# Designing a minibinder against cyanate hydratase from Kickxellaceae

Target, cyanate hydratase (the sequence may be one domain of it): MSANELLPPACTRLLHEKSRRKLTFSQIAKHLSHDEVWTAALFYGRATPTLKDIQLLADLLNLSAEALEEDFRMAGPPLREVSISGGTDPVVHPFHEAIGLYGPALRSVIVEKFGDGAVCAPSIKVRVEKIPRGKTNDVRLTLDAAYMPYQSW

Starting design, a minibinder of 94 residues: SDDDDEETLAEILRYIRKIERILDEIGELVEALGDPSFEEYFNIWPSIFKRFKRKLDSIDRSELRKALQLFELLYDNLDIMYEYYEAYAEFDDQ

Backbone model:
């Protein structure tokens, strides 16, 4: 199943208005004072808006804040282990595979640098950037996260 | 100096109370959400706190400032977590 076929009504409405108004996620994120990828996640049902976020979206997209709020409330918060439709998507799946492939190495290097500990999952910030390479651009995906060491004294 | 050590210990105890409170608050939010994956992940954090409290019982005075930094860091991580989960609860209260 595609992610679009599983979207809550609020998200379908948001994506429709974004498309109709020809807005980018960068433009919307600026209006909300949020990160671009987090904002995209909101439109795809993978982030939880505050009431302020809802009000700003409603104003920007000329939607009823009350109706949008109700739609998000009915959808509930995103589950952390959401099944990703299109697990072979050529854009996203290779990054998912890289985490699996490099998992033990990532853990070892993180533990070497920081000590054994835990990542604060909700703290993860995601960015996407173009990296010039000759006539083309590479994709840089960056994840920043807060870390809590288990032992340091 | 002894005065500095007492002030550091007092600050640690204040953070312990803050951490106890915020852990209770996050625990309530996690229970209300009913998501087993949230609950499993969350349970790591009370365990860290319990370990830190046990280490404090035998702490050398020269380690007090480092312990304070760790309790502060623990609280800071929990505060990020609380803000994330609270957003849903505010929404649900409407």
């Amino acid at each position: 199943m595609s992610a679009n076929e599983l979207l809550p009504p609020a998200c379908t409405r948001l994506l429709h208005e974004k498309s109709r108004r020809k807005l980018t996620f960068s433009q919307i994120a600026k209006h909300l004072s949020h990160d671009e990828v987090w904002t995209a996640a909101l439109f795809y049902g993978r982030a939880t808006p505050t009431l302020k976020d809802i009000q700003l979206l409603a104003d920007l997209l000329n939607l009823s804040a009350e109706a949008l709020e109700e739609d998000f409330r009915m959808a509930g918060p995103p589950l952390r282990e959401v099944s990703i439709s299109g697990g072979t998507d050529p854009v996203v799946h290779p990054f998912h595979e890289a985490i699996g492939l490099y998992g033990p190495a990532l853990r070892s290097v993180i533990v070497e640098k920081f000590g054994d500990g835990a990542v604060c999952a909700p703290s993860i910030k995601v960015r996407v950037e173009k990296i010039p390479r000759g006539k083309t651009n590479d994709v840089r995906l960056t994840l920043d996260a807060a870390y809590m060491p288990y032992q340091s004294w | 100096s002894d005065d500095d050590d007492e002030e550091t210990l007092a600050e640690i105890l204040r953070y312990i109370r803050k951490i106890e409170r915020i852990l209770d608050e996050i625990g309530e939010l996690v229970e209300a959400l009913g998501d087993p994956s949230f609950e499993e992940y969350f349970n790591i954090w009370p365990s860290i706190f319990k370990r830190f409290k046990r280490k404090l019982d035998s702490i050398d005075r020269s380690e007090l400032r480092k312990a304070l930094q760790l309790f502060e860091l623990l609280y800071d991580n929990l505060d990020i977590m609380y803000e994330y989960y609270e957003a849903y609860a505010e929404f649900d209260d409407q």

## The site

Cyanate hydratase is an enzyme that breaks down cyanate. The binder faces three neighboring stretches of it. One is the end of the target chain, from Ala146 to Trp153, where Met148, Tyr150 and Trp153 offer large hydrophobic or aromatic surfaces. The second is a patch around Val119, Cys120, Ala121 and Pro122. The third combines Thr48, Pro49 and Ile54 with Phe72, Arg73, Pro77 and Arg80, so it mixes greasy surface with positive charge.

In the starting design, binder helix 2 lay along the chain end, with Trp45, Ile48, Phe52 and Lys55 in contact. Helix 3 crossed all three stretches, from Lys66 near Trp153 to Phe91 near Phe72. The structures and the effects on binding described here all come from a prediction model; they are reasonable guesses at best, and nothing was measured.

Each candidate below was built on the template, meaning the best design so far.

## Helix 3, from Trp153 to Pro77

The first candidate combined Phe71Trp, Met81Lys and Tyr88Phe, all on helix 3. In the template, Phe71 only grazed the target's Trp153, Met81 lay against Cys120 and Pro122, and Tyr88 sat on Gly76 and Pro77. The calculation strongly disfavored the candidate, and the template was kept. The model could not settle on a pose, so there are no new contacts to read. Placing a charged lysine against Cys120 and Pro122 is a plausible problem, but the three swaps were not separated.

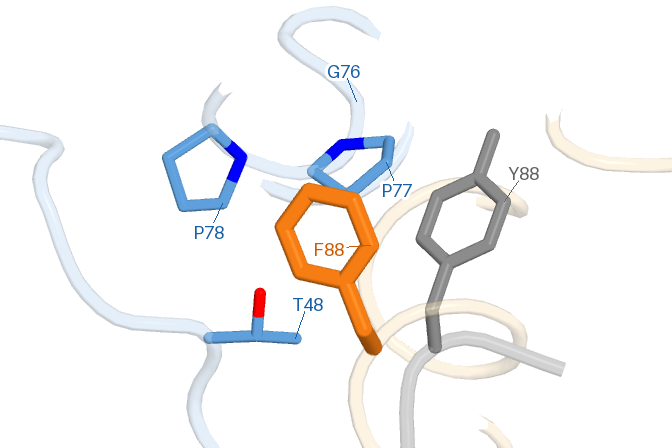
Tyr88Phe near the target's Thr48, Gly76, Pro77 and Pro78, with the old side chain in gray, the new one in orange and the target in blue, laid onto the earlier design's pose. The close-ups each come from a single predicted structure, whose polar contacts are dashed; the description keeps to bonds found in a majority of the models.

The next candidate carried Ile44Val, Leu74Val and, again, Tyr88Phe. Ile44, on helix 2, brushed Ala118 and Tyr150; Leu74, on helix 3, packed against Met148; Tyr88 touched Gly76 and Pro77. By the model, this version was far less likely to bind, and the template did not change. Once more no reliable pose emerged. All three swaps are modest in size and chemistry, and the contacts do not explain so large a drop.

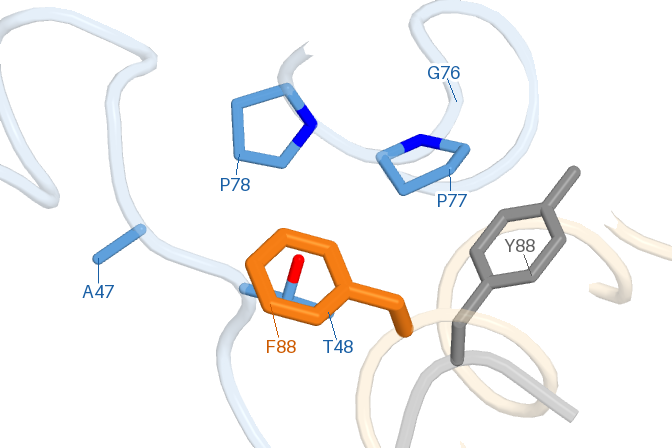
Tyr88Phe beside the target's Ala47, Thr48, Gly76, Pro77 and Pro78, laid onto the earlier design's pose.

## The end of helix 2, beside Trp153

Lys55Arg, Leu56Gly and Phe71Leu came next. The side chain of Lys55 hydrogen-bonded to the backbone of the target's Trp153 and also packed against that residue, while Leu56 and Phe71 made only slight contact with it. The predicted effect was neutral, and the template stayed in place. Arg55 kept the hydrogen bond and the packing and added contact with Gln151. Gly56 still grazed Trp153, and Leu71 had no lasting contact. Arginine and lysine are both long and positively charged, which probably explains why one could stand in for the other.

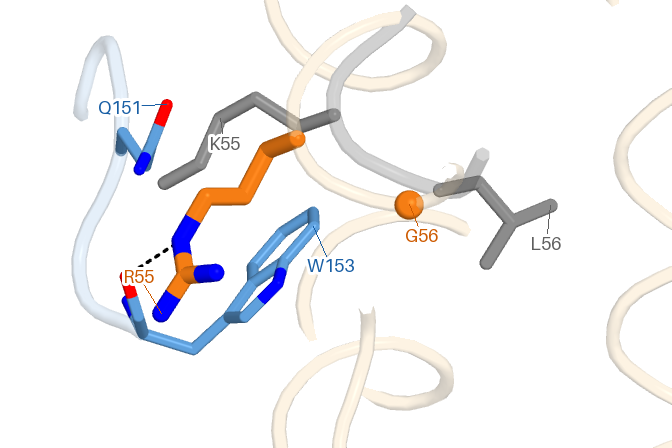
Lys55Arg and Leu56Gly near the target's Gln151 and Trp153.

## From Arg80 to Pro78

Another candidate joined Phe38Val, Ile59Val and Tyr88Glu. Phe38, on helix 2, packed on the target's Arg80; Ile59, in the loop after that helix, packed on Trp153; Tyr88 still rested on Gly76 and Pro77. The calculation favored this combination, so Val38, Val59 and Glu88 were carried into the template. Both valines kept their predecessors' contacts. Glu88 moved to Thr48 and Pro78 and formed a salt bridge with Arg80. That pairing of opposite charges is the likeliest source of the gain, though the swaps were not tested singly.

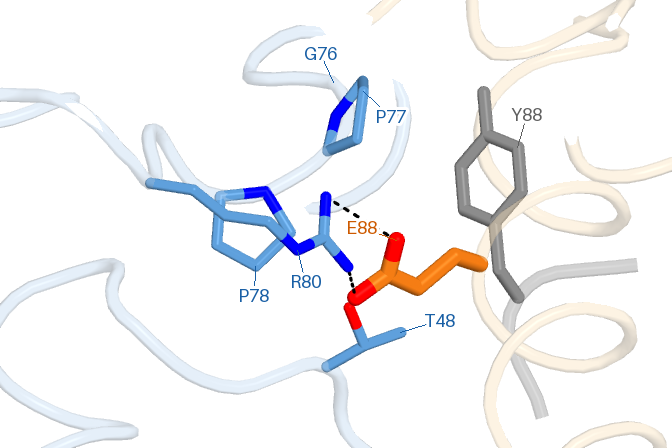
Tyr88Glu near the target's Thr48, Gly76, Pro77, Pro78 and Arg80.

## Helix 2 against Met148 and Tyr150

Three neighbors on helix 2 were then exchanged: Trp45Phe, Ile48Val and Phe52Trp. Trp45 had packed on Cys120 and Met148, Ile48 on Met148 and Tyr150, and Phe52 on Met148, Tyr150, Gln151 and Trp153. The candidate was inferior by the score, and the template was retained. Phe45 lost Cys120, while Val48 held both its partners. Trp52 touched Met148, Ser152 and Trp153, and its side chain hydrogen-bonded to the backbone of Tyr150. The smaller aromatic at position 45 may have covered less surface, but its share of the loss is unknown.

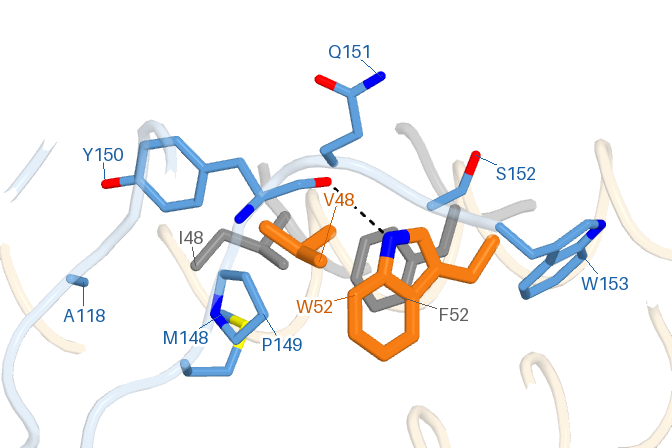
Phe52Trp and Ile48Val against the target's Ala118, Met148, Pro149, Tyr150, Gln151, Ser152 and Trp153.

The same helix was altered again with Ile48Leu, Lys55His and Leu56Ala. Ile48 packed on Met148 and Tyr150, Lys55 on Gln151 and Trp153, and Leu56 touched Trp153 lightly. The predicted effect was strongly negative, which left the template as it was. No dependable pose was found, so the contacts cannot show which swap did the harm. Leucine and isoleucine are alike in size and greasiness, so position 48 is not an obvious culprit.

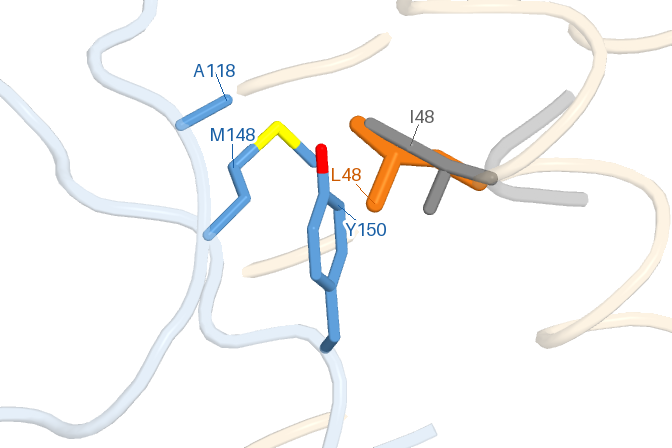
Ile48Leu near the target's Ala118, Met148 and Tyr150.

## Both ends of the interface

One candidate reached across the site with Trp45Phe, Lys55Gln and Phe91Ala. Trp45 lay on Cys120 and Met148, and Lys55 on Gln151 and Trp153. Phe91, near the end of helix 3, was surrounded by Thr48, Pro49, Ile54, Phe72 and Arg73. The calculation disfavored the candidate by a wide margin, and none of it was kept. Phe45 touched only Met148. Gln55 hydrogen-bonded to Ser152 and packed on Ser152 and Trp153. Ala91 kept just faint contact with Thr48, Arg73 and Gly76. Losing a large aromatic side chain at 91 probably mattered, although the other two swaps may have contributed.

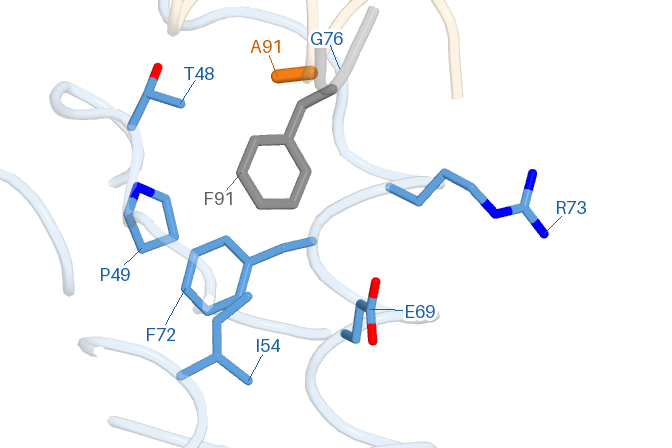
Phe91Ala among the target's Thr48, Pro49, Ile54, Glu69, Phe72, Arg73 and Gly76.

Lys55Arg was next tried alone, with Lys55 packing on Gln151 and Trp153. By the model, the change made binding neither more nor less likely, and lysine stayed in the template. Arg55 hydrogen-bonded to Ser152 and packed on Trp153 but gave up Gln151. As both side chains carry a positive charge and reach Trp153, the near tie is unsurprising.

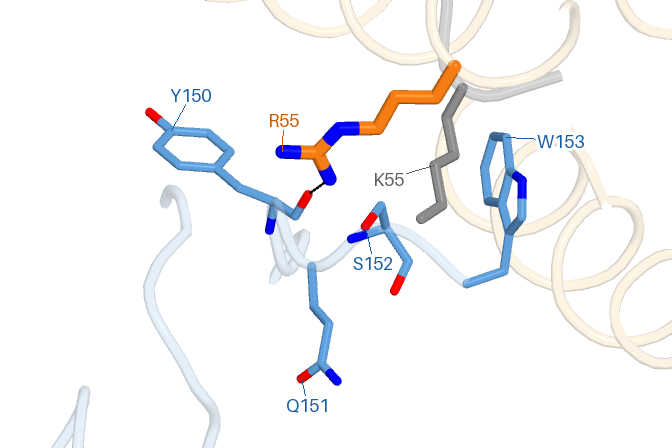
Lys55Arg near the target's Tyr150, Gln151, Ser152 and Trp153.

## Helix 3 over Cys120 and Pro122

Ile80Val was a single swap in the middle of helix 3, where Ile80 packed on Cys120, Pro122 and Ser123. It scored level with the template, which was left alone. Val80 let go of Cys120 but still packed on Pro122 and Ser123. Valine is slightly smaller and just as hydrophobic, so most of the contact probably survived.

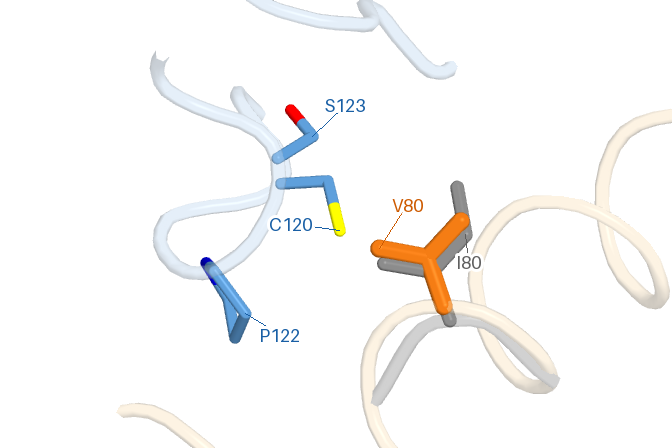
Ile80Val against the target's Cys120, Pro122 and Ser123.

## Position 52 on helix 2

Phe52Tyr also stood alone. Phe52 packed on Met148, Tyr150, Gln151 and Trp153. The calculation saw no real difference, and phenylalanine remained. Tyr52 packed on Met148 and Trp153 only, but its side chain gained a hydrogen bond to the backbone of Pro149. That polar contact may have offset the packing it lost.

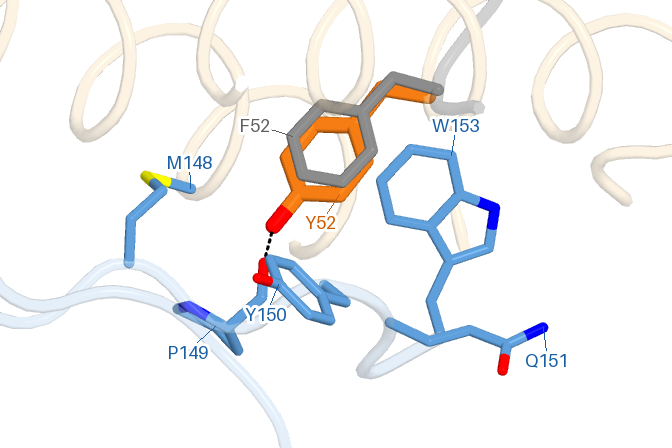
Phe52Tyr near the target's Met148, Pro149, Tyr150, Gln151 and Trp153.

## The far end of helix 3, and back to Trp153

Met81Val, Glu88Tyr and Asp92Asn were combined on helix 3. Met81 packed on Pro122, Glu88 touched Thr48 and Pro78 and held its salt bridge with Arg80, and Asp92 lay against Pro77. The candidate was less likely to bind, by the model, and the template stood. Val81 only skimmed Cys120 and Pro122, Tyr88 packed on Pro77 without the salt bridge, and Asn92 made no lasting contact. Loss of the charge pair with Arg80 fits the result, but it was not the only loss.

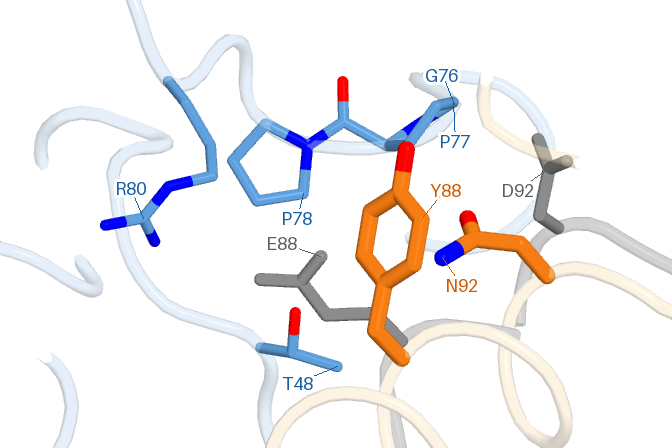
Glu88Tyr and Asp92Asn near the target's Thr48, Gly76, Pro77, Pro78 and Arg80.

Lys66Met changed one residue at the start of helix 3, where Lys66 packed on Trp153. The predicted effect was negligible, and lysine was retained. Met66 packed on the same tryptophan. Lys66 had no charged partner among its contacts, so giving up its charge probably cost little.

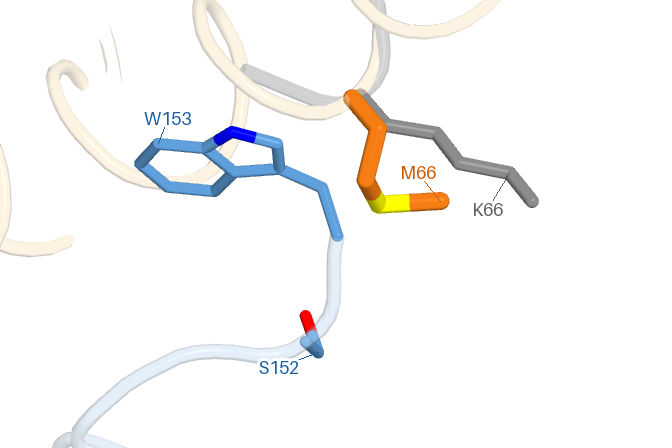
Lys66Met near the target's Ser152 and Trp153.

A wider set followed: Tyr41Ile, Ala67Tyr and Phe91Asn. The side chain of Tyr41, on helix 2, hydrogen-bonded to the backbone of Val119 and Ala121 and packed on Ala121. Ala67 packed on Trp153, and Phe91 kept its place among Thr48, Pro49, Ile54, Phe72 and Arg73. The candidate was vastly inferior by the score, and the template carried on unchanged. With no trustworthy pose, there were no new contacts to compare. A polar asparagine is a poor match for the greasy surroundings of position 91, which may be part of the reason.

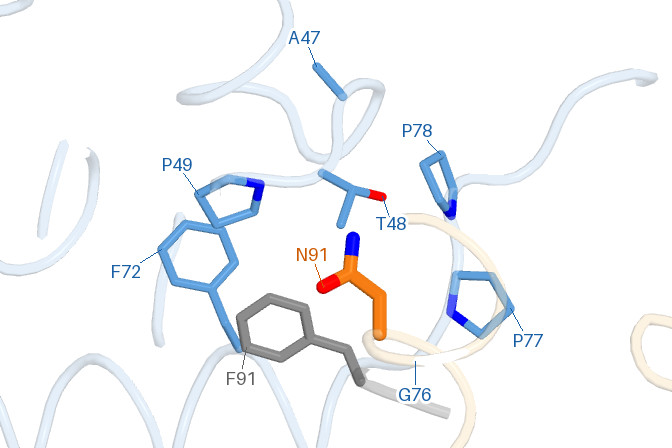
Phe91Asn near the target's Ala47, Thr48, Pro49, Phe72, Gly76, Pro77 and Pro78, laid onto the earlier design's pose.

Asp92Met was made by itself at the end of helix 3, where Asp92 packed on Pro77. This swap was superior by the score, and Met92 joined the template. Met92 packed on the same proline, and Glu88 now touched it too. A hydrophobic side chain probably suits a proline surface better than a charged one.

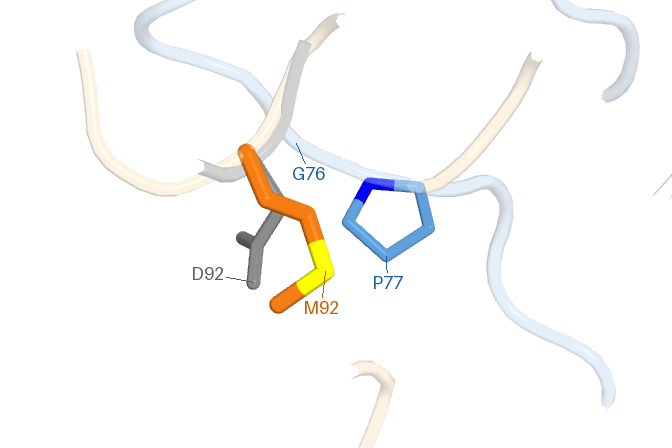
Asp92Met beside the target's Gly76 and Pro77.

## Phe91 with its distant partners

Phe52Tyr and Lys55Arg returned together, now with Phe91Ala. Phe52 packed on Met148, Tyr150 and Trp153, Lys55 on Trp153, and Phe91 on Thr48, Pro49, Ile54, Phe72 and Arg73. The calculation disfavored the trio, so the template held. Tyr52 packed on Met148, Ser152 and Trp153, with a side-chain hydrogen bond to the backbone of Pro149, and Arg55 hydrogen-bonded to the backbone of Trp153. Ala91 was left with faint touches, and the backbone of neighboring Glu90 lost its hydrogen bond to Arg73. The swaps at 52 and 55 had each been neutral alone on an earlier template, so suspicion falls on the missing aromatic at 91.

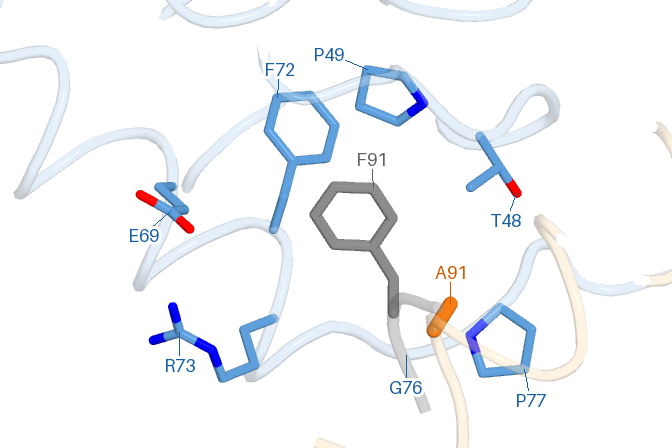
Phe91Ala near the target's Thr48, Pro49, Glu69, Phe72, Arg73, Gly76 and Pro77.

## The hydrophobic middle

Phe52Met, Ile80Asn and Tyr85Glu were introduced together. Phe52 packed on Met148, Tyr150 and Trp153, Ile80 on Cys120, Pro122 and Ser123, and Tyr85 on Pro122. The predicted effect was severely negative, and the template was not altered. The model gave no pose worth reading. Putting polar Asn80 and charged Glu85 near Pro122 may have weakened a hydrophobic contact, but the swaps cannot be told apart.

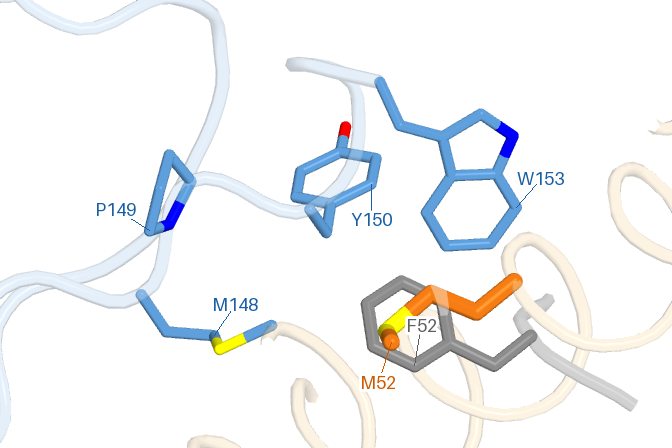
Phe52Met near the target's Met148, Pro149, Tyr150 and Trp153.

## Ala121, Trp153 and Thr48 together

Tyr41Asp, Lys55Arg and Ala87Leu touched three separate places. Tyr41 still hydrogen-bonded through its side chain to the backbone of Val119 and Ala121, Lys55 packed on Trp153, and Ala87, on helix 3, just reached Thr48. The model rated this candidate more likely to bind, and all three swaps entered the template. Asp41 kept its packing on Ala121 but not the hydrogen bonds. Arg55 packed on Trp153 and hydrogen-bonded to its backbone, and Leu87 packed on Thr48, Pro49 and Thr50. The larger hydrophobic side chain at 87 is a likely contributor, but its effect was not isolated.

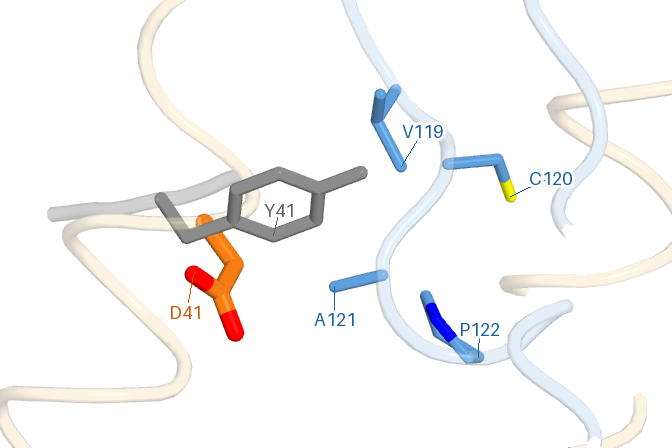
Tyr41Asp near the target's Val119, Cys120, Ala121 and Pro122.

## The final design

That last candidate was the best overall. It differs from the starting design by Phe38Val, Tyr41Asp, Lys55Arg, Ile59Val, Ala87Leu, Tyr88Glu and Asp92Met, and the calculation strongly favored it over the start.

Final design: SDDDDEETLAEILRYIRKIERILDEIGELVEALGDPSVEEDFNIWPSIFKRFKRRLDSVDRSELRKALQLFELLYDNLDIMYEYYELEAEFMDQ

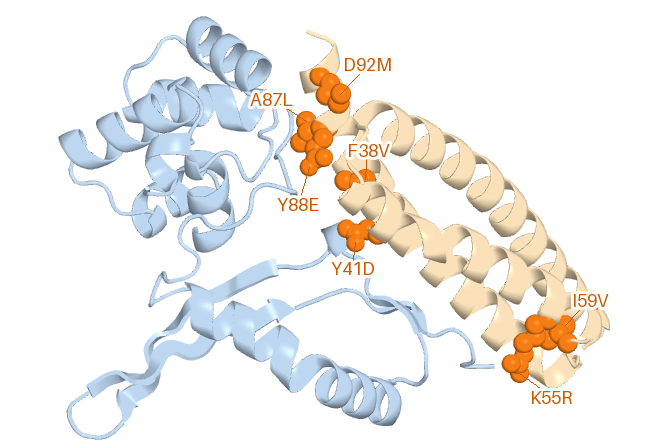
The whole final complex, with the target in pale blue, the binder in pale orange and the side chains that differ from the start shown as orange spheres.

## What this target wants from a binder

Around the target's Met148, Tyr150 and Trp153, the predictions favor a broad hydrophobic and aromatic face on helix 2. Position 52 accepted phenylalanine or tyrosine about equally. Trp45 is worth keeping, since both candidates with phenylalanine there fared worse, though never on its own account. Position 55 suits a long, positively charged side chain, lysine or arginine; glutamine and histidine appeared only in losing combinations. Position 66 tolerated either lysine or methionine against Trp153.

Near Cys120 and Pro122, position 80 took isoleucine or valine equally well. Polar or charged residues on this patch appeared only in candidates that fared far worse, so they look risky rather than proven harmful. Position 41 remains open: aspartate was accepted within a favored group even though tyrosine's hydrogen bonds were lost.

At the other end, the predictions favor a glutamate at 88 to meet Arg80, a methionine at 92 against Pro77 and, less certainly, a leucine at 87 beside Thr48 and Pro49. Only the methionine was tested alone. Phe91 is best left as a large aromatic, because every candidate that replaced it with alanine or asparagine was predicted to be worse, always alongside other swaps.